The target was a DUF5133 domain-containing protein from an unclassified Streptomyces.

Target sequence: MLHPTPGDLRAALSCYADAVIEDERHSTPDTVRRREDTAYTLCVMTGVNEVRQALHTADTLLRTGAPKVTTLPKGGRRSAPTRPKRTDTAAV

Starting binder sequence: SFEERESRTISPESREILRRAIREVKRLMREGKFKEAMKAAAIAGERLKELNPLAAPLHNEAGNDYAIFLAAGDEERMARELEEHVAQWERILA

Computed backbone of the complex, before any changes:
Amino acid sequence: MLHPTPGDLRAALSCYADAVIEDERHSTPDTVRRREDTAYTLCVMTGVNEVRQALHTADTLLRTGAPKVTTLPKGGRRSAPTRPKRTDTAAV
Amino acid sequence: SFEERESRTISPESREILRRAIREVKRLMREGKFKEAMKAAAIAGERLKELNPLAAPLHNEAGNDYAIFLAAGDEERMARELEEHVAQWERILA
């Protein structure tokens, strides 16, 4: 996938973050493998061969691109009434 | 919706996770340890999601920030994002 959707990229970033945290907390052959697998996924999605570059590319893509639909900074749609936390954004 | 239910009846365990995360993140920010604060936020999000899968958006937001800032190192932006996470959590606890 040469041009991942923002949603795919966010999911891959979260998987990588979890893998790094777990590997740093308690490193095992499985946590090492998971960290490598998630890093590889980011590299493939962003078209680079090193995870630091993949993270930088992902940051650029998410900062400069809104989701395909018109969006608010960092949230969902137009958020005039919806703060991420305003009691129950979803309740609305 | 689940977010409505979660807002009204957040479990004692989830409330404690958020409370601890707010304290720890604020402390780390005062010490200038922004990457560590990002990690603490991501860990809190993961624990909330383990208790309640519908908390996944909170986990994704914090985890995305932690992953990105492993490479970026922009402290001013990290501080802003961390302040937004704390504000969001404080609203949930209110």
């Amino acid at each position: 996938m040469l041009h991942p959707t923002p949603g795919d990229l966010r999911a891959a970033l979260s998987c990588y973050a979890d893998a790094v945290i777990e590997d740093e907390r308690h490193s095992t052959p499985d946590t090492v493998r998971r960290r490598e697998d998630t890093a590889y996924t980011l590299c493939v999605m962003t078209g680079v061969n090193e995870v630091r570059q993949a993270l930088h590319t992902a940051d650029t893509l998410l900062r400069t691109g809104a989701p395909k639909v018109t969006t608010l900074p960092k949230g969902g749609r137009r958020s005039a009434p919806t703060r991420p936390k305003r009691t129950d954004t979803a309740a609305v | 919706s689940f977010e409505e239910r979660e807002s009204r009846t957040i479990s004692p365990e989830s409330r404690e996770i958020l409370r601890r995360a707010i304290r720890e993140v604020k402390r780390l920010m005062r010490e200038g340890k922004f990457k560590e604060a990002m990690k603490a936020a991501a860990i809190a999000g993961e624990r909330l999601k383990e208790l309640n899968p519908l908390a996944a958006p909170l986990h994704n937001e914090a985890g995305n920030d932690y992953a990105i800032f492993l490479a970026a190192g922009d402290e001013e932006r990290m501080a802003r994002e961390l302040e937004e996470h704390v504000a969001q959590w404080e609203r949930i606890l209110a």

All structures and binding outcomes here were computed, and none was measured in an experiment.

## Trial 1: A67F

Ala67, in the binder's fourth helix, rested against the target's Leu13. As a variant of the starting design, A67F was predicted to be a far weaker binder. It could not be placed reliably on the target, perhaps because a phenyl ring needs more room than this spot offers. The starting design remained the incumbent, the best so far and the basis for each trial until displaced.

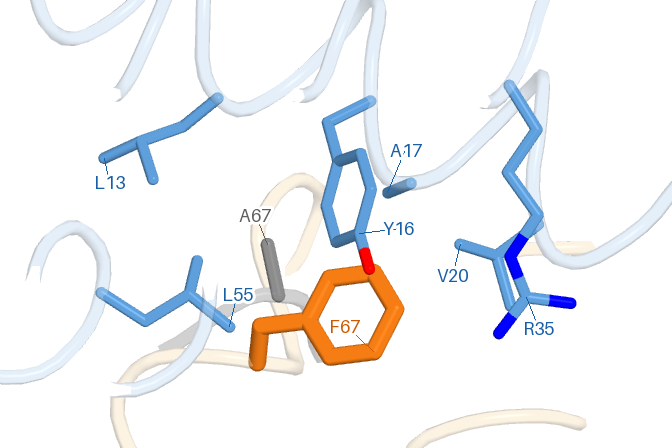
A67F overlaid on the earlier pose, with the old side chain gray, the new one orange and target residues, including Leu13, Tyr16 and Ala17, blue. Only one of the repeated predictions is pictured each time, with dashes for its possible hydrogen bonds; the text goes by what most predictions agree on, which may be fewer bonds.

## Trial 2: L70I

Binder Leu70, a turn farther along, touched the target's Val20. Next to the incumbent, the L70I variant was predicted to bind worse, and its placement was uncertain. Isoleucine is just as greasy as leucine but branches closer to the backbone, so shape probably mattered here.

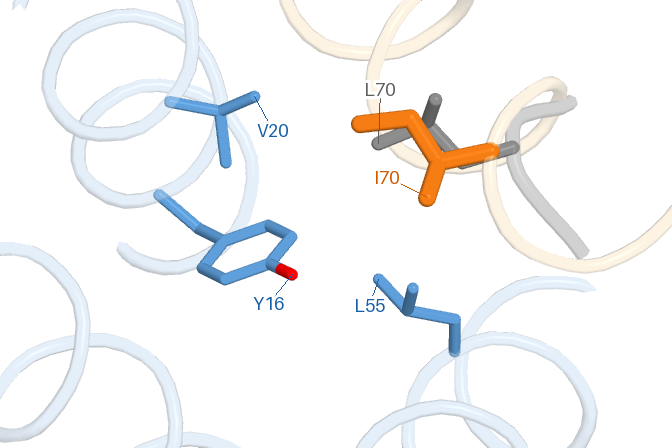
L70I with target residues Tyr16, Val20 and Leu55.

## Trial 3: H85W

His85, in the binder's fifth helix, had no lasting contact with the target. For H85W, predicted binding was essentially unchanged, and the incumbent stayed. The binder shifted, bringing its Glu46 against target Asp18 while its His59 lost a hydrogen bond to that residue. The tryptophan found no steady partner, which may explain why its bulk added nothing.

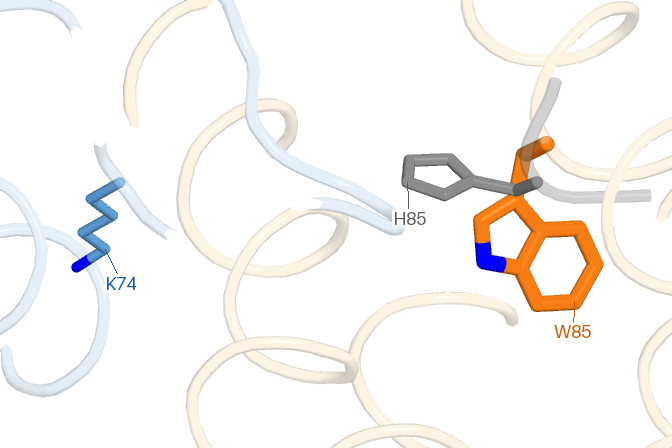
H85W with the target's Lys74.

## Trial 4: Y66L

Tyr66, in the binder's fourth helix, lay against target Ile21. The Y66L replacement made a far weaker predicted binder than the incumbent. No dependable pose emerged, but a plausible reading is that leucine could not cover this nonpolar patch as the broad aromatic ring had.

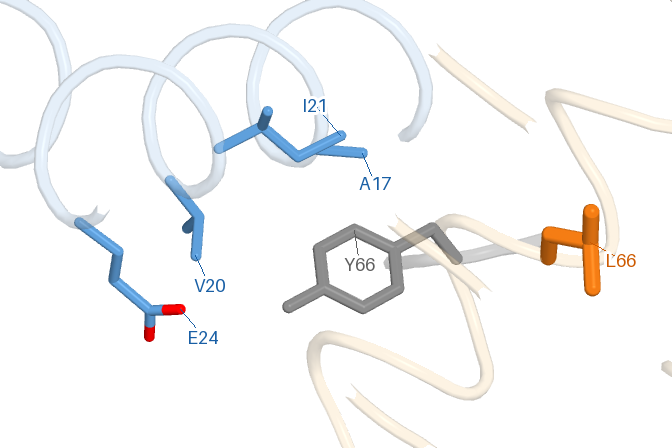
Y66L with target residues Ala17, Val20, Ile21 and Glu24.

## Trial 5: I43R

Ile43 met the same target residue, Ile21, from the binder's third helix. Compared with the incumbent, I43R was expected to bind worse. The complex was too uncertain to read contacts from, though trading a compact hydrocarbon for a long, charged side chain likely weakened the hydrophobic packing.

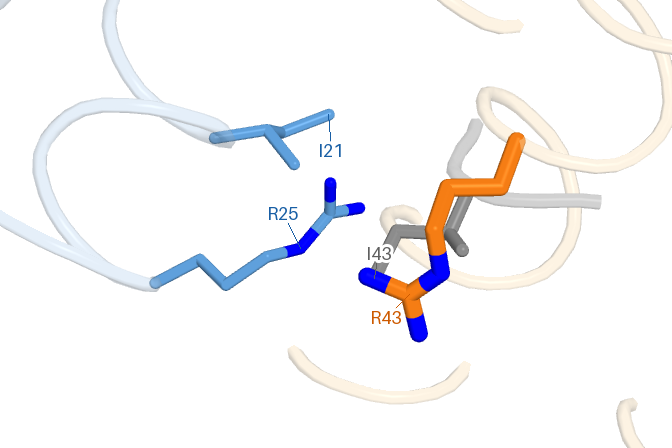
I43R with the target's Ile21 and Arg25.

## Trial 6: D74W

Asp74 sat in the loop between the binder's fourth and fifth helices, without a steady target contact. D74W brought a large decrease in computed binding and left the pose in doubt. The contacts did not explain this. Aspartate often stabilizes turns, so the cost may have been to the binder's own shape.

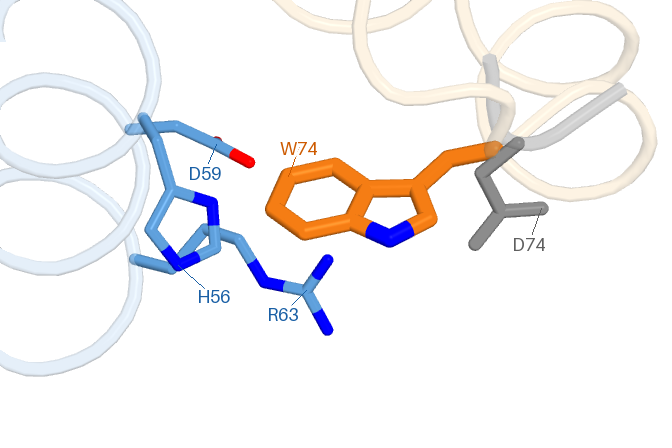
D74W overlaid on the earlier pose, with target residues His56, Asp59 and Arg63.

## Trial 7: P53S

Pro53, early in the binder's fourth helix, also lacked a regular partner on the target. P53S was modelled as a far weaker binder than the incumbent, with no trustworthy placement. No direct contact accounted for the loss, but proline's rigidity may have helped set up this helix.

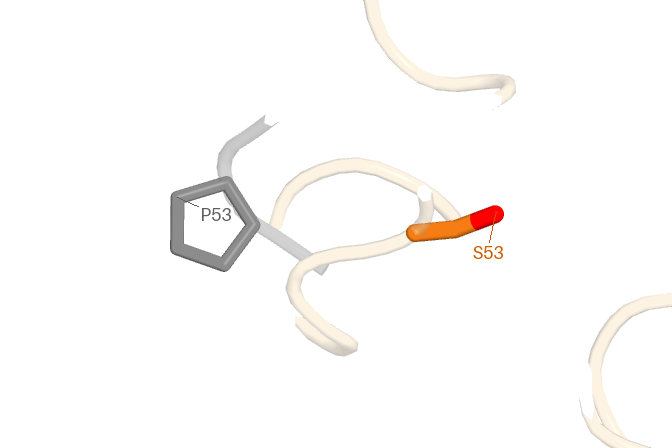
P53S overlaid on the earlier pose, with no target residue near enough to draw.

## Trial 8: H59K

Binder His59, in the fourth helix, formed a hydrogen bond with target Asp18. Against the incumbent, H59K was predicted to bind worse, and it settled into no clear pose. Lysine could in principle pair with aspartate, but its charge apparently did not make up for losing histidine's shorter, more rigid geometry.

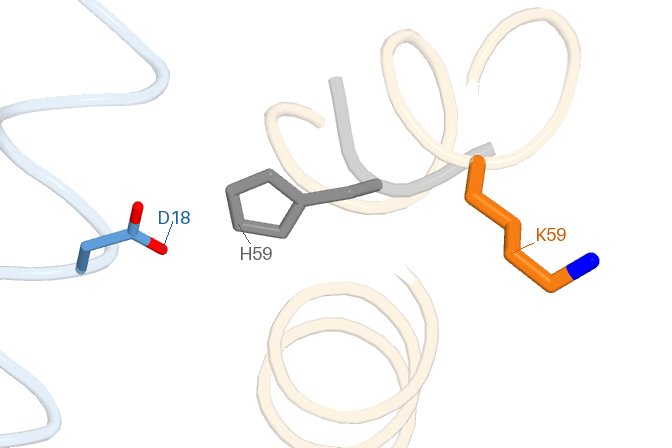
H59K overlaid on the earlier pose, with the target's Asp18.

## Trial 9: A72T

Ala72, near the end of the binder's fourth helix, made no consistent target contact. A72T produced a large increase in predicted binding and became the incumbent.

Thr72 only grazed target His56 and Asp59, but the binder moved. Its Ala71 gained packing and a backbone hydrogen bond with His56, and its Tyr66 reached target Ala17. Meanwhile, binder Ile68 and Arg77 lost their packing against target Leu13 and Arg63, respectively. The benefit probably came more from this reseating than from threonine's own contacts.

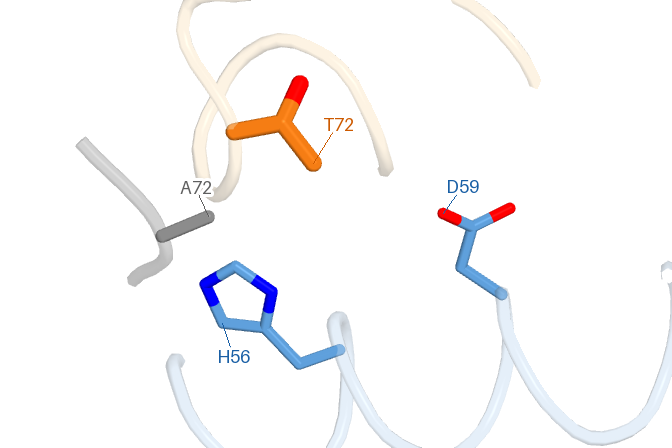
A72T with the target's His56 and Asp59.

## Trial 10: I68N

In the new incumbent, Ile68 of the fourth helix leaned on target Asp59. Adding I68N gave a far weaker predicted binder, with no reliable pose. Although asparagine might seem a natural neighbor for aspartate, target Leu13 and Leu55 were also nearby, and the site likely needed a nonpolar side chain.

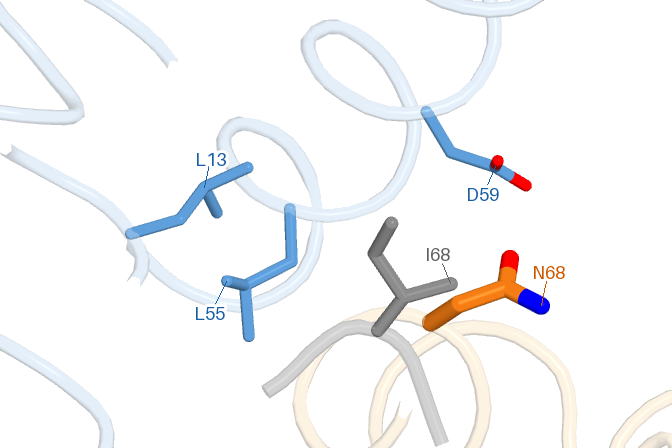
I68N overlaid on the earlier pose, with target residues Leu13, Leu55 and Asp59.

## Trial 11: T72S

Binder Thr72 lightly brushed target His56 and Asp59. Next to the incumbent, T72S was computed to bind far worse. Serine held no steady contact, and binder Ile68 returned to target Leu13 while binder Ala71 lost both interactions with His56. Since neither alanine nor serine supported those interactions, threonine's branched shape seemed to matter more than a hydroxyl alone.

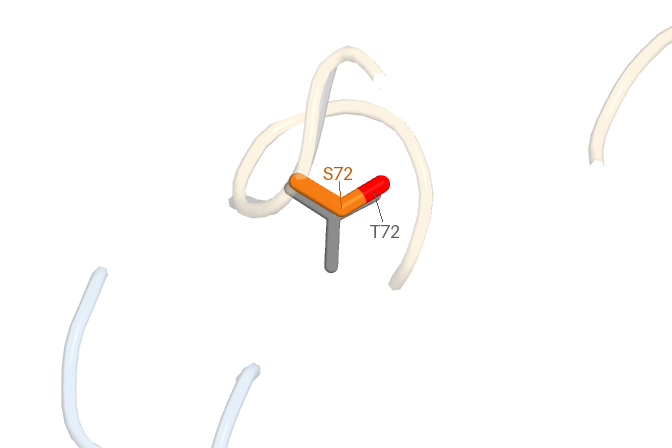
T72S with the old binder overlaid on the new pose and no target residue close enough to show.

## Trial 12: G63M

Gly63, midway along the binder's fourth helix, made glancing contact with target Leu13, Ser14 and Ala17. For G63M, the predicted change in binding was a large decrease. Methionine pressed against target Ser14, Ala17, Asp18 and Ile21, but the pose shifted and binder Ala71 lost its backbone hydrogen bond to target His56. Glycine may have allowed a close approach that the larger residue blocked.

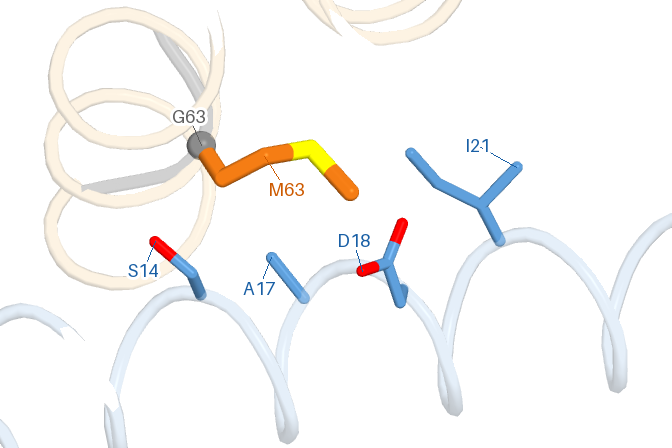
G63M with target residues Ser14, Ala17, Asp18 and Ile21.

## Trial 13: A42V

Ala42, in the binder's third helix, only just reached target Ile21. A42V was a stronger predicted binder than the incumbent and was carried forward alongside A72T. Valine sat firmly against Ile21, probably filling space that alanine had left open. The pose also adjusted around target Ser14: binder Asn60 traded a backbone hydrogen bond to it for packing, and binder Asn64 lost its hydrogen bond there.

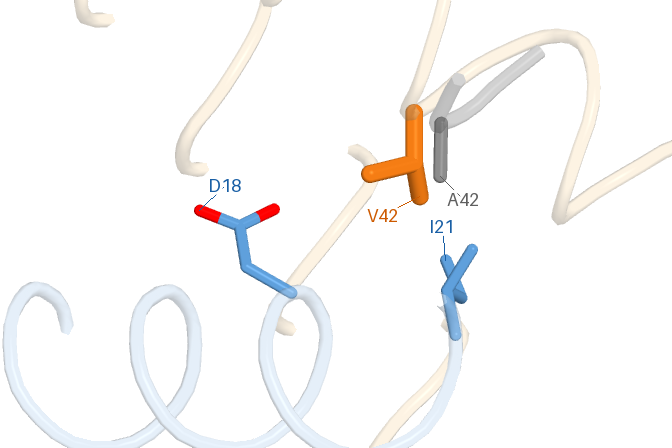
A42V with the target's Asp18 and Ile21.

## Trial 14: A71N

Binder Ala71, in the fourth helix, nestled against target Leu55 and His56 and made a backbone hydrogen bond to the latter. Relative to the incumbent, A71N was expected to bind worse. Asparagine kept the Leu55 contact but lost His56 as the binder moved, suggesting that a larger, polar group fitted this spot poorly.

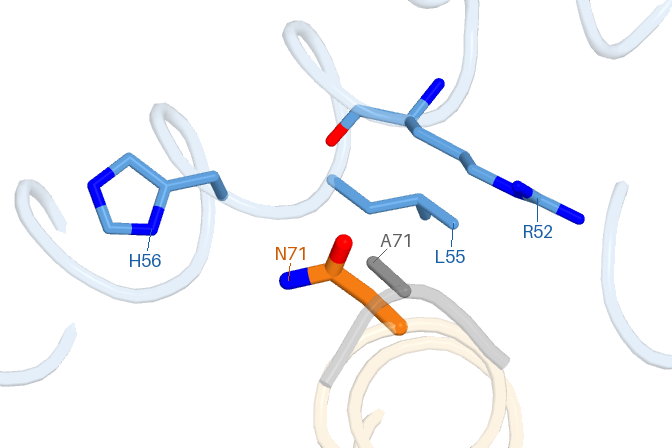
A71N with target residues Arg52, Leu55 and His56.

## Trial 15: S1Q

Ser1, at the binder's amino terminus, had no persistent target contact. S1Q made no appreciable change to computed binding and was not kept. Despite a shift in pose, glutamine found no stable partner either, as might be expected at a loose chain end.

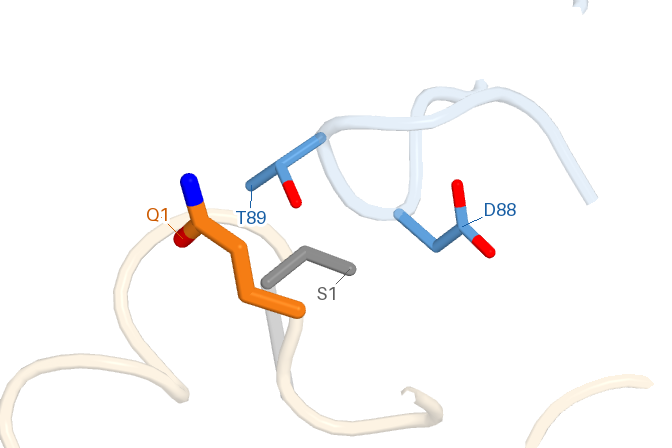
S1Q with the old binder overlaid on the new pose, showing target Asp88 and Thr89.

## Trial 16: N64F

Asn64, in the binder's fourth helix, touched target Arg10 and Leu13 and hydrogen-bonded to the Arg10 backbone. As a variant of the incumbent, N64F was modelled as a far weaker binder. The ring kept Leu13 but left Arg10 for target Asp59 and Leu62. Its bulk likely pushed the binder into a less favorable position.

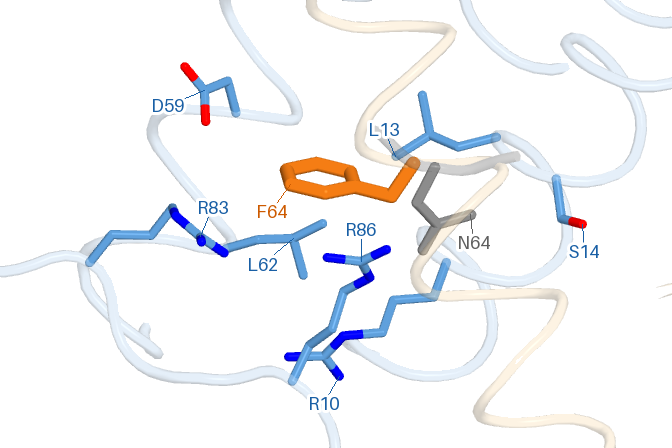
N64F with target residues including Arg10, Leu13, Asp59 and Leu62.

## Trial 17: E61Q

Binder Glu61, also in the fourth helix, had no steady target partner in the incumbent. The E61Q variant was predicted to bind about equally well, so glutamate stayed. The pose moved without glutamine gaining a lasting contact, which suggested that the charge here mattered little.

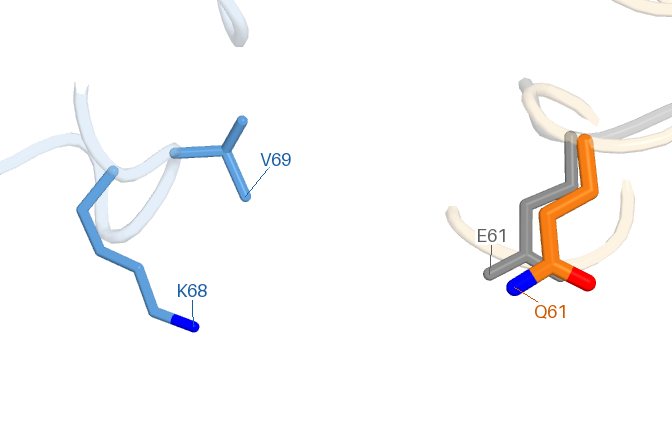
E61Q with the target's Lys68 and Val69.

## Trial 18: E6I

Glu6, in the binder's first helix, made no sustained contact with the target. For E6I, modelled binding showed no real change, and the incumbent held. Isoleucine made none in the shifted pose either, so the position was probably too remote to matter.

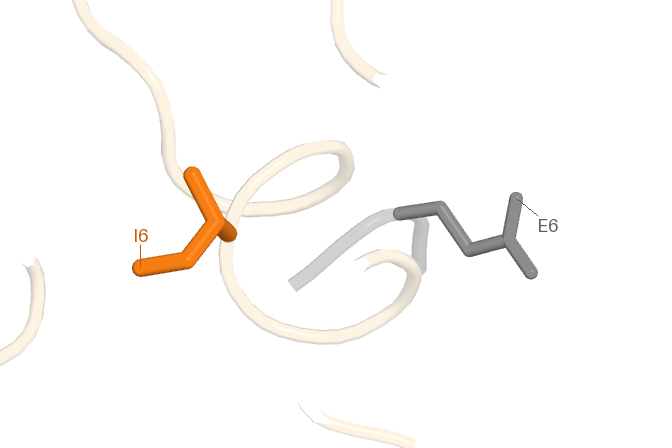
E6I with the old binder overlaid on the new pose and no target residue within drawing range.

## Trial 19: N64A

Binder Asn64 still lay against target Arg10 and Leu13, with its hydrogen bond to the Arg10 backbone. N64A was predicted to be a stronger binder than the incumbent and replaced it.

Alanine gave up the hydrogen bond but kept both packing contacts. Binder His59 settled against target Ser14, while binder Asn60 moved its packing from Ser14 to target Arg10 and Ala11. Together with the phenylalanine result, this suggested that a small residue here let its neighbors fit better.

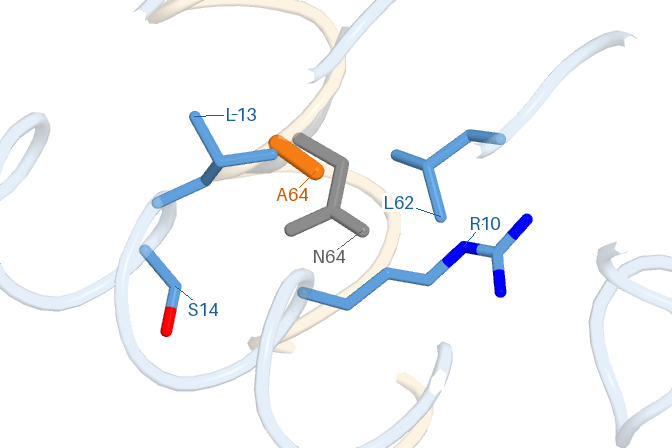
N64A with target residues Arg10, Leu13, Ser14 and Leu62.

## The overall best design

The best design carried A42V/N64A/A72T. It was predicted to bind far better than the start, with a confidently modelled interface.

Final binder sequence: SFEERESRTISPESREILRRAIREVKRLMREGKFKEAMKAAVIAGERLKELNPLAAPLHNEAGADYAIFLATGDEERMARELEEHVAQWERILA

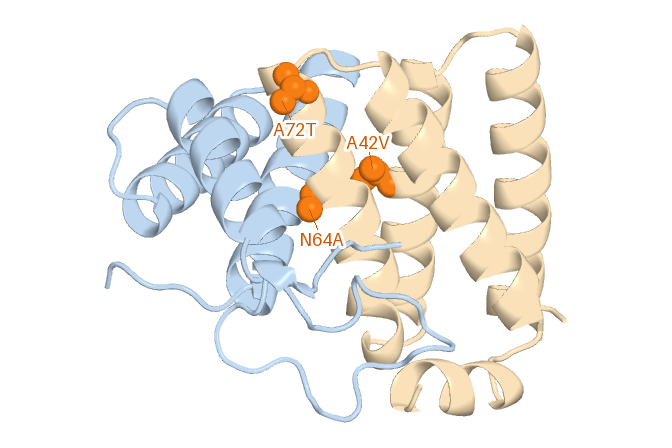
The whole final complex, with the target pale blue, the binder pale orange and the side chains of A42V/N64A/A72T as orange spheres.

## What this target wants from a binder

The predictions favored a close, largely nonpolar fit along the binder's fourth helix, supported by the third. Binder Val42, Ile43 and the aromatic Tyr66 gathered around target Ile21, joined by Lys39. Binder Leu70 covered target Val20, and binder Ile68 lay against target Leu13 and Asp59. Among these larger side chains, small ones were preferred at binder Gly63, Ala64, Ala67 and Ala71. At position 72, threonine did far better than alanine or serine, apparently by influencing how the helix sat.

Polar contacts completed the final model. Binder His59 and Asn60 hydrogen-bonded to target Asp18 and Ser14, respectively, and binder Arg77 formed a salt bridge with target Asp59. Binder Ala71 still touched target Leu55 and His56, although its backbone hydrogen bond went to target Arg52.

The predictions argued against bulk at binder positions 63, 64 and 67, and against polar or charged replacements at 43, 68 and 71. They also favored keeping His59, Tyr66 and Leu70 over plausible substitutes, and preserving Pro53 and Asp74, which may support the binder's shape without steadily touching the target.